Target, a DUF5753 domain-containing protein from Actinomycetes (possibly a single domain of it): MQTGTDVPPQREIIGCTDALGRRRAFEVYLNEKGRVCFRTPPGESAQLDTFQLDELISHLTELRRYMQ

Starting binder, a 119-residue nanobody: EVQLLESGGGLVQPGGSLRLSCAASGRSLRDLFLAWFRQAPGKERELVSEIYKLGDTNYADSVKGRFTISRDNSKNTLYLQMNSLKPEDTAVYYCNAVTVEGGRNADYWGQGTLVTVSS

A model of the two together, with the target as the first chain:
Amino acid sequence: MQTGTDVPPQREIIGCTDALGRRRAFEVYLNEKGRVCFRTPPGESAQLDTFQLDELISHLTELRRYMQ
Amino acid sequence: EVQLLESGGGLVQPGGSLRLSCAASGRSLRDLFLAWFRQAPGKERELVSEIYKLGDTNYADSVKGRFTISRDNSKNTLYLQMNSLKPEDTAVYYCNAVTVEGGRNADYWGQGTLVTVSS
Repeated sequence: MQTGTDVPPQREIIGCTDALGRRRAFEVYLNEKGRVCFRTPPGESAQLDTFQLDELISHLTELRRYMQ
Repeated sequence: EVQLLESGGGLVQPGGSLRLSCAASGRSLRDLFLAWFRQAPGKERELVSEIYKLGDTNYADSVKGRFTISRDNSKNTLYLQMNSLKPEDTAVYYCNAVTVEGGRNADYWGQGTLVTVSS
């Protein structure tokens, strides 16, 4: 459990499109072992346009600061 | 659970303006991927505009330069400013939100608000 005023993000959702063209999202987070995890709905691809890719990059950069 | 409620539709003359609102409840707009869609009589529902998490926007070619999507996180409300309206913009306009709840994708729609552009 963290103390102080800053709490690292536990989960973010990132917008994407599945293979059927539907607007979807997937989760990106650090697990209890300090690993970055991607959680998509079962059996679906996550396809990102440039703006969605930039959002993912921004969040991964932030998460990197909390990895040992 | 997310609820979306559109308002601001109505009858307007060509060249006029309207501002649509979509009030969200149940979740902060920060956690939602938001868009406006519309459906004209006899046509399929189409994407009008969307706003990305970092604030970038996308528009259908037919509305570029005339419509502006925005959001106000303090009021938990999404907006669509529609200027230079044409009869072809006549449609029911829907607010849409995509998110993840309990590890599953969730897709929410409002009931729609009718915009009629006519002399």

The site comprised target strand residues Glu12, Ile13, Gly15, Cys16, Arg23 to Glu27 and Arg39, helical residues Phe51, Gln52, Glu55 and Ser58, and loop residues Gln10, Arg11, Thr40 to Pro42 and Asp49. Numbering is sequential along each chain rather than by an antibody scheme. Substituted residues always belong to the binder, and their contact partners to the target. All structures and changes in binding were computed, not measured.

## Trial 1

V98M and N105F were introduced into CDR3 of the starting design, which had no reliable pose from which to read contacts. The pair was expected to reduce affinity and was discarded. Placement remained uncertain, leaving no structural explanation.

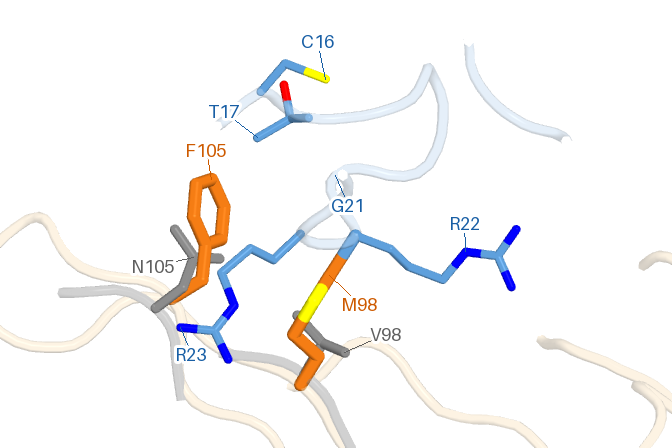
V98M and N105F near target Cys16, Thr17 and Arg23, with the old binder laid onto the new pose (old side chains gray, new ones orange, target residues blue). Each close-up shows one of several predicted models, with close polar atoms joined by dashes; only those that persist from model to model count as bonds in the text.

## Trial 2

V100I and N105P also altered CDR3 of the starting design, where neither old residue had assignable contacts. This variant was predicted to bind more tightly and became the best design so far. A defined pose emerged, with Ile100 against target Ile13, Ala25, Phe26, Glu27, Thr40 and Pro41, and Pro105 against Arg24 and Pro41. Isoleucine may have filled this partly nonpolar patch while proline stiffened the loop, but their contributions were not separated.

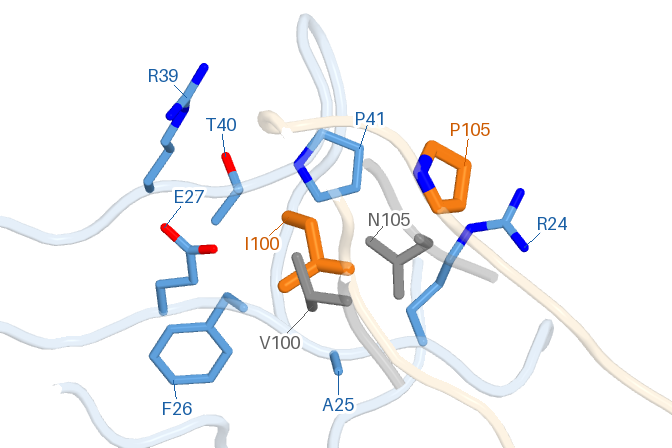
V100I and N105P beside target Arg24 to Glu27 and Arg39 to Pro41.

## Trial 3

F33W in CDR1 was combined with Y52H and K53H in CDR2. Phe33 had rested on target Gly15 and Arg23, while Tyr52 hydrogen-bonded to Asp49 and lay against Phe51 and Gln52. Lys53 had formed a salt bridge with Glu12 and hydrogen bonds with Ile13 and Glu55. The set was predicted to be very harmful. No credible pose remained, perhaps because several polar contacts were disturbed at once.

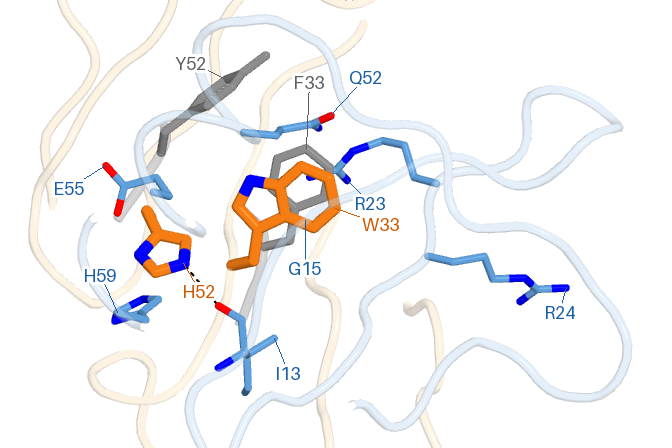
F33W and Y52H with target Gly15, Arg23, Gln52 and Glu55.

## Trial 4

T57S, T99N and P105A came next. Thr57 in CDR2 had grazed target Phe51, Thr99 in CDR3 had grazed Ile13 and Ala25, and Pro105 had contacted Arg24 and Pro41. Affinity was expected to fall sharply, and the binder could no longer be placed reliably. Removing the proline ring may have loosened CDR3, although the threonine substitutions could also have contributed.

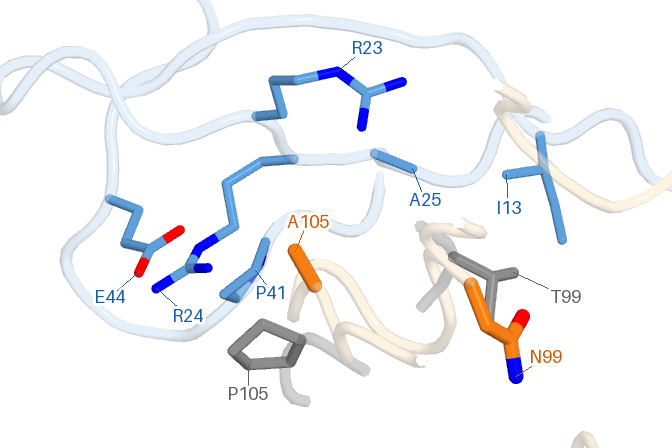
P105A and T99N laid onto the earlier design's pose, near target Ile13, Arg24, Ala25 and Pro41.

## Trial 5

K53R, V98I and P105N replaced the lysine paired with target Glu12, a valine against Arg23 and Arg24, and the proline against Arg24 and Pro41. Weaker binding was predicted. The pose became uncertain, so retaining a positive charge at position 53 was not enough in this combination.

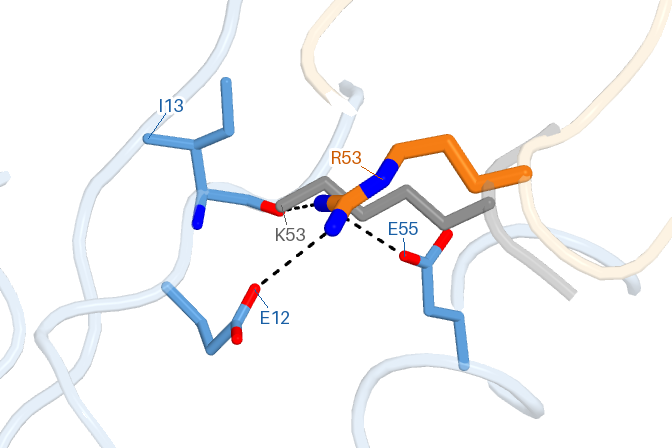
K53R near target Glu12, Ile13 and Glu55.

## Trial 6

K53R was tried with T99S and G102D. Lys53 had engaged target Glu12, Ile13 and Glu55, Thr99 had brushed Ile13 and Ala25, and the Gly102 backbone in CDR3 had hydrogen-bonded to Arg39. Together they were expected to reduce affinity greatly. No dependable pose resulted; arginine may have been too bulky, or aspartate may have disfavored a bend that glycine allowed.

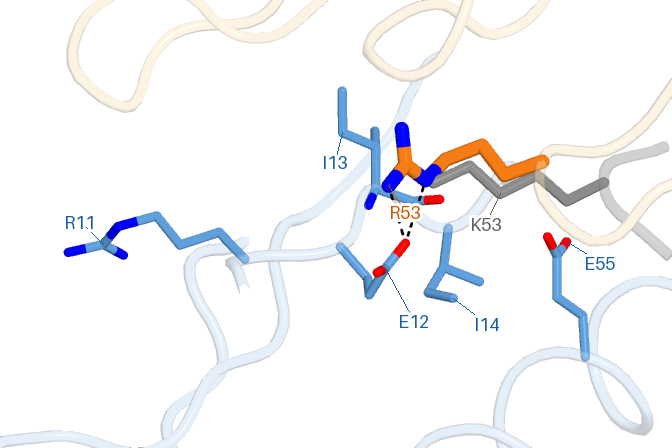
K53R with target Arg11 to Ile14 and Glu55.

## Trial 7

A35G and I100F changed a CDR1 alanine at the edge of target Arg23 and the isoleucine spanning Ala25 to Glu27, Thr40 and Pro41. The variant was predicted to bind far more weakly and lacked a convincing pose. A rigid aromatic ring may have fitted the patch poorly, though glycine could also have destabilized the binder.

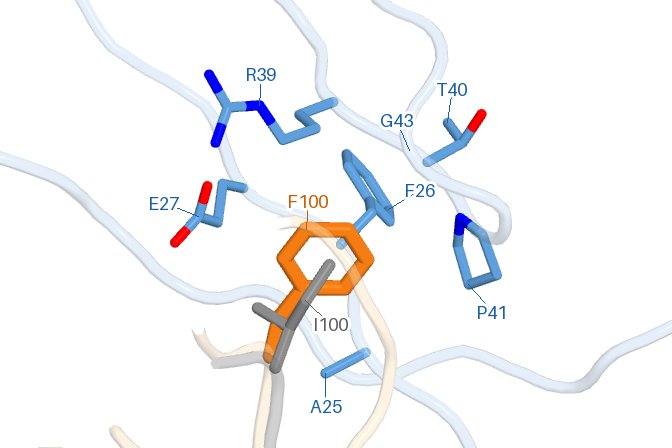
I100F beside target Ala25 to Glu27, Thr40 and Pro41.

## Trial 8

K53Q alone replaced the residue that bonded to target Glu12, Ile13 and Glu55. It was predicted to be very harmful, and the defined pose was lost. Neutral glutamine could not keep the Glu12 salt bridge. Since the histidine and arginine variants also fared poorly, albeit with other substitutions, both the charge and the slender shape of lysine may have mattered.

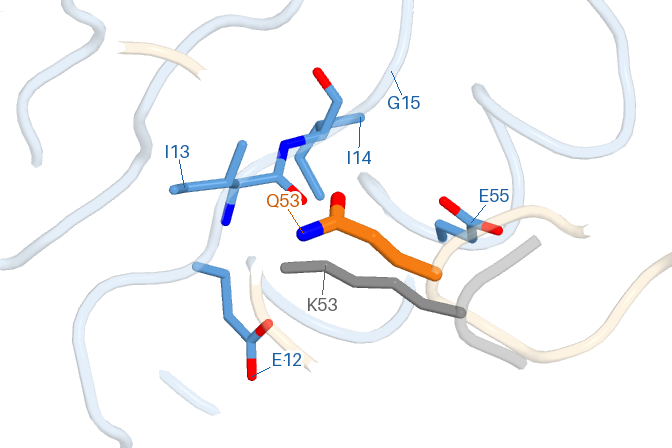
K53Q laid onto the earlier design's pose, near target Glu12, Ile13 and Glu55.

## Trial 9

D56H changed a CDR2 aspartate that lay against target Phe51. It was expected to enhance affinity and was carried forward into the new best design so far. His56 kept the same partner, and its small ring probably suited an aromatic neighbor better than a carboxylate had.

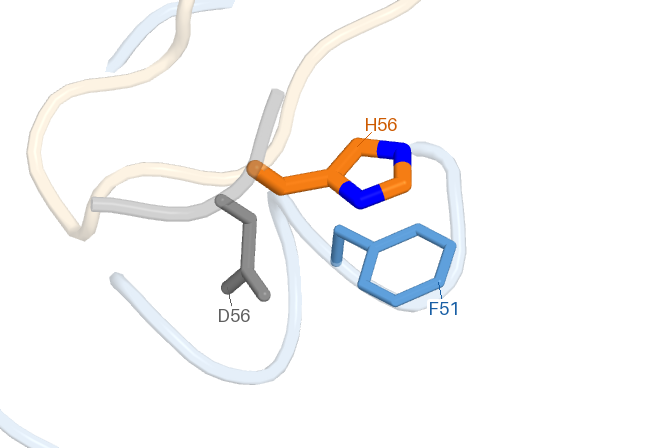
D56H next to target Phe51.

## Trial 10

A35L, G102S and P105N were combined. Ala35 had skimmed target Arg23, Gly102 had bonded to Arg39, and Pro105 had met Arg24 and Pro41. Much weaker binding was predicted. Leu35 reached Arg23, and Asn105 contacted Arg24 and bonded to the Ala25 backbone, but Ser102 had no stable partner. Binder Phe33 and Asn96 lost their hydrogen bonds to Arg23, and Ile100 left Thr40, suggesting that the new contacts cost more than they gave.

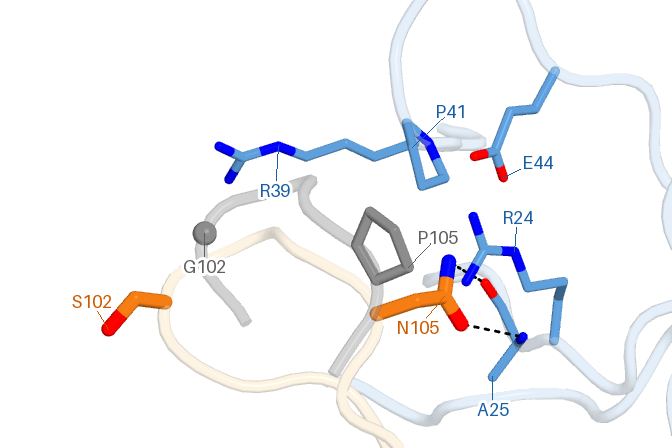
P105N and G102S among target Arg24, Ala25, Arg39 and Pro41.

## Trial 11

D31L replaced a CDR1 aspartate in marginal contact with target Ile13. The substitution was expected to reduce affinity. Leu31 settled against Glu12 and Ile13, and binder Arg30 gained a salt bridge with Glu12 and a hydrogen bond to the Arg11 backbone. However, the Phe33 backbone lost its bond to Arg23, which may have outweighed these gains.

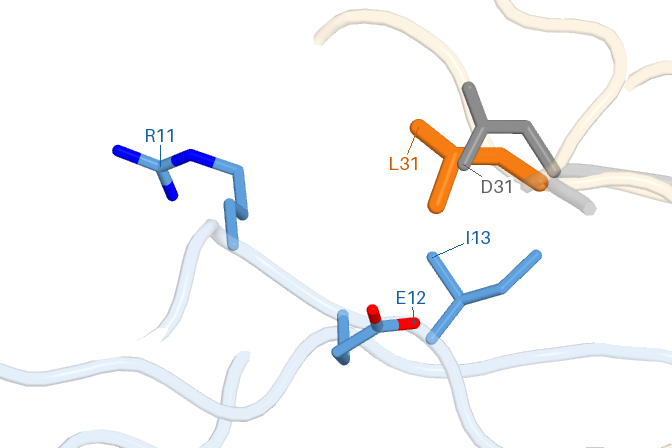
D31L beside target Arg11, Glu12 and Ile13.

## Trial 12

F33V was paired with T99S. In the best design so far, Phe33 covered target Ile13 to Gly15 and Ala25 and bonded to Arg23 through its backbone, while Thr99 grazed Ile13 and Ala25. The pair was predicted to be highly harmful. Val33 retained only Ile13 and Gly15, and Ser99 just brushed Ile13. Binder Leu54 and Gly102 lost their backbone bonds to Glu55 and Arg39, respectively, and Ile100 left Thr40. The smaller side chains probably underfilled the interface.

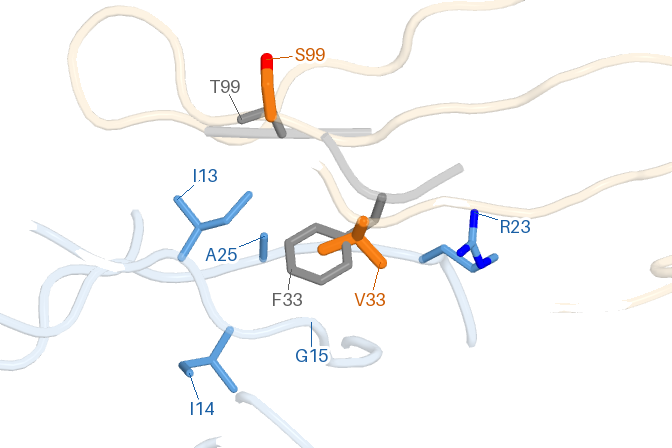
F33V and T99S facing target Ile13 to Gly15, Arg23 and Ala25.

## Trial 13

Y52N removed the tyrosine that hydrogen-bonded to target Asp49 and rested on Phe51 and Gln52. A large loss of affinity was expected, and no reliable pose was found. Asparagine can form hydrogen bonds, but presumably lacked the reach and broad ring needed here.

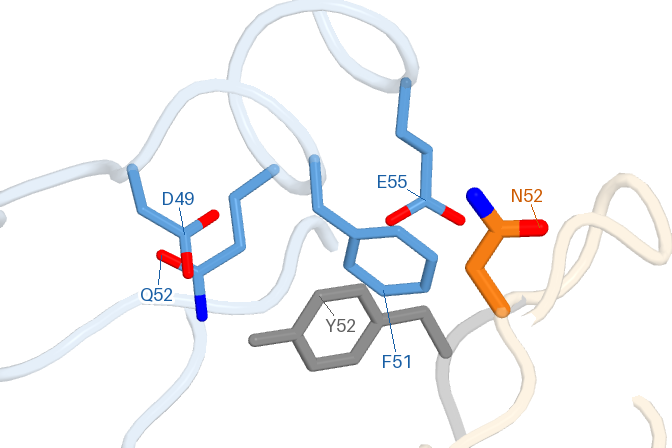
Y52N near target Asp49, Phe51 and Gln52.

## Trial 14

E50Y and G103D replaced a CDR2 glutamate salt-bridged to target Arg23 and a CDR3 glycine lightly touching Glu27 and Arg39 to Pro42. The pair was predicted to be harmless but offered no advantage and was not kept. Tyr50 had no consistent partner, and binder Gly102 lost its Arg39 bond, while Asp103 contacted Pro42 and Lys53 leaned on Glu55. Gains and losses may have balanced.

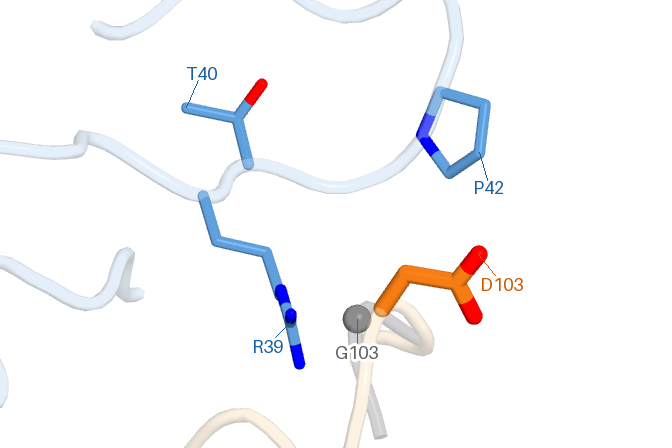
G103D near target Arg39, Thr40 and Pro42.

## Trial 15

D31L and L34P in CDR1 were combined with L54K in CDR2. Asp31 and Leu34 had only grazed target Ile13 and Arg23, respectively, while Leu54 had lain against Glu55 and bonded to it through its backbone. The variant was predicted to bind much more tightly, and all three substitutions entered the best design so far.

Lys54 kept the Glu55 contacts and added a hydrogen bond to Ser58, and the Pro34 backbone bonded to Arg23. Leu31 lightly touched Arg11 to Ile13, binder Arg30 again engaged Arg11 and Glu12, and Ile100 left Ile13. Unlike in trial 11, Phe33 kept its Arg23 bond. Proline may have held this backbone in place while lysine suited the acidic helix surface, but neither was tested alone.

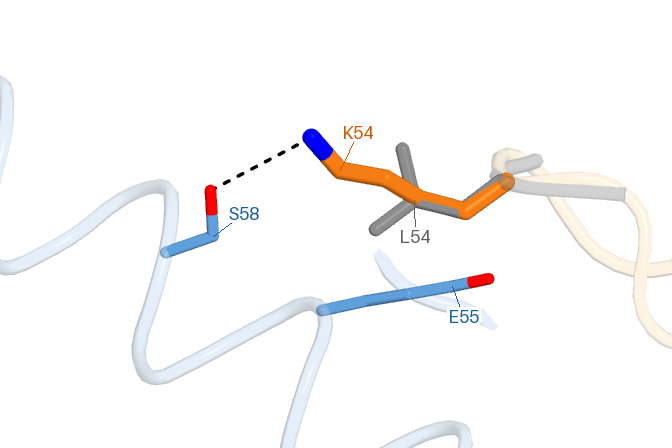
L54K beside target Glu55 and Ser58.

## Trial 16

F33W, P34V and P105R altered two residues whose backbones bonded to target Arg23, with Phe33 also covering Gly15, and the proline against Arg24 and Pro41. They were expected to reduce affinity severely, and the pose became unreliable. Crowding by tryptophan, loss of proline rigidity or repulsion between Arg105 and target Arg24 could each have contributed.

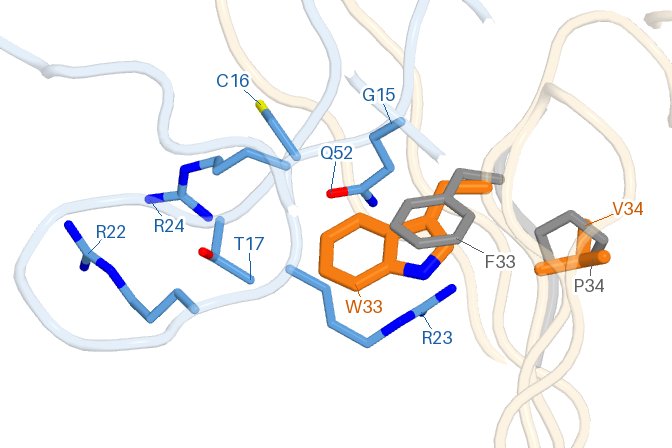
F33W and P34V laid onto the earlier design's pose, near target Gly15, Cys16 and Arg23.

## Trial 17

H56Y enlarged the ring resting on target Phe51. It was predicted to be harmful, so histidine was retained. Tyr56 still contacted Phe51, and the contacts did not explain the difference.

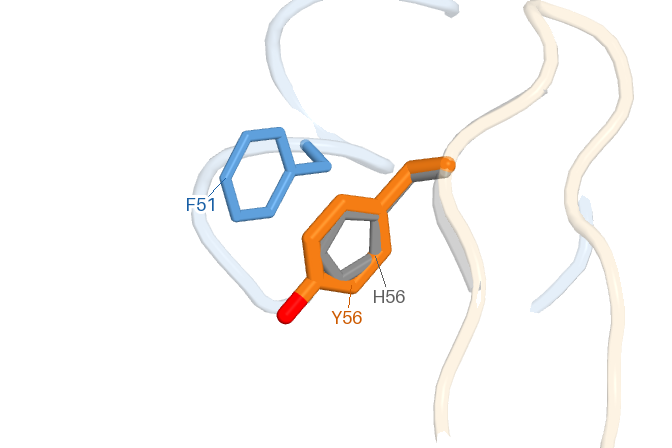
H56Y next to target Phe51.

## Final design and target preferences

The best design overall came from trial 15 and carried D31L, L34P, L54K, D56H, V100I and N105P. It had a confidently modelled interface and was predicted to bind far more tightly than the starting design.

Final sequence: EVQLLESGGGLVQPGGSLRLSCAASGRSLRLLFPAWFRQAPGKERELVSEIYKKGHTNYADSVKGRFTISRDNSKNTLYLQMNSLKPEDTAVYYCNAVTIEGGRPADYWGQGTLVTVSS

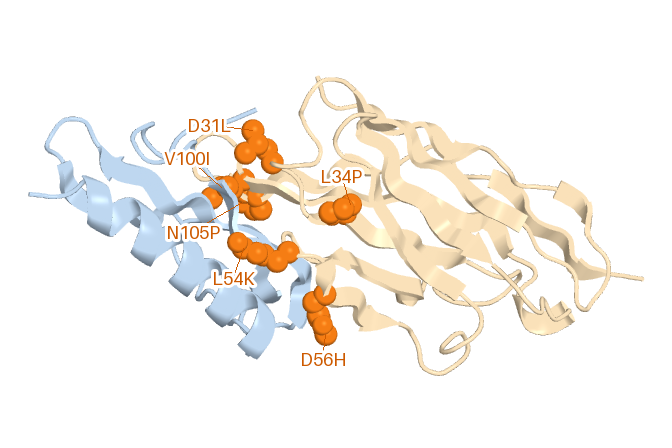
The final complex, with the target pale blue, the binder pale orange and side chains that differ from the start as orange spheres.

The predictions favored a binder that surrounded target Arg23, with backbone hydrogen bonds from Phe33 and Pro34, a hydrogen bond from Asn96, packing from Val98 and framework Phe37, and a salt bridge from Glu50 that appeared dispensable in one combination. They favored positive side chains toward the acidic residues: Lys53 and Arg30 at target Glu12, and Lys54 beside Glu55 and Ser58. Around target Asp49 and Phe51, they favored tyrosine at binder position 52 and histidine, over aspartate or tyrosine, at 56. In CDR3, they favored Ile100 and Pro105 beside target Arg24 to Glu27 and Pro41, with Gly102 bonding to Arg39.

The clearest substitutions to avoid were K53Q and Y52N, each predicted to be very harmful alone, while Leu31 was favored only alongside Pro34 and Lys54. Resizing Phe33, enlarging Ile100, and replacing Gly102 or either proline were also disfavored, although that evidence came only from combined substitutions.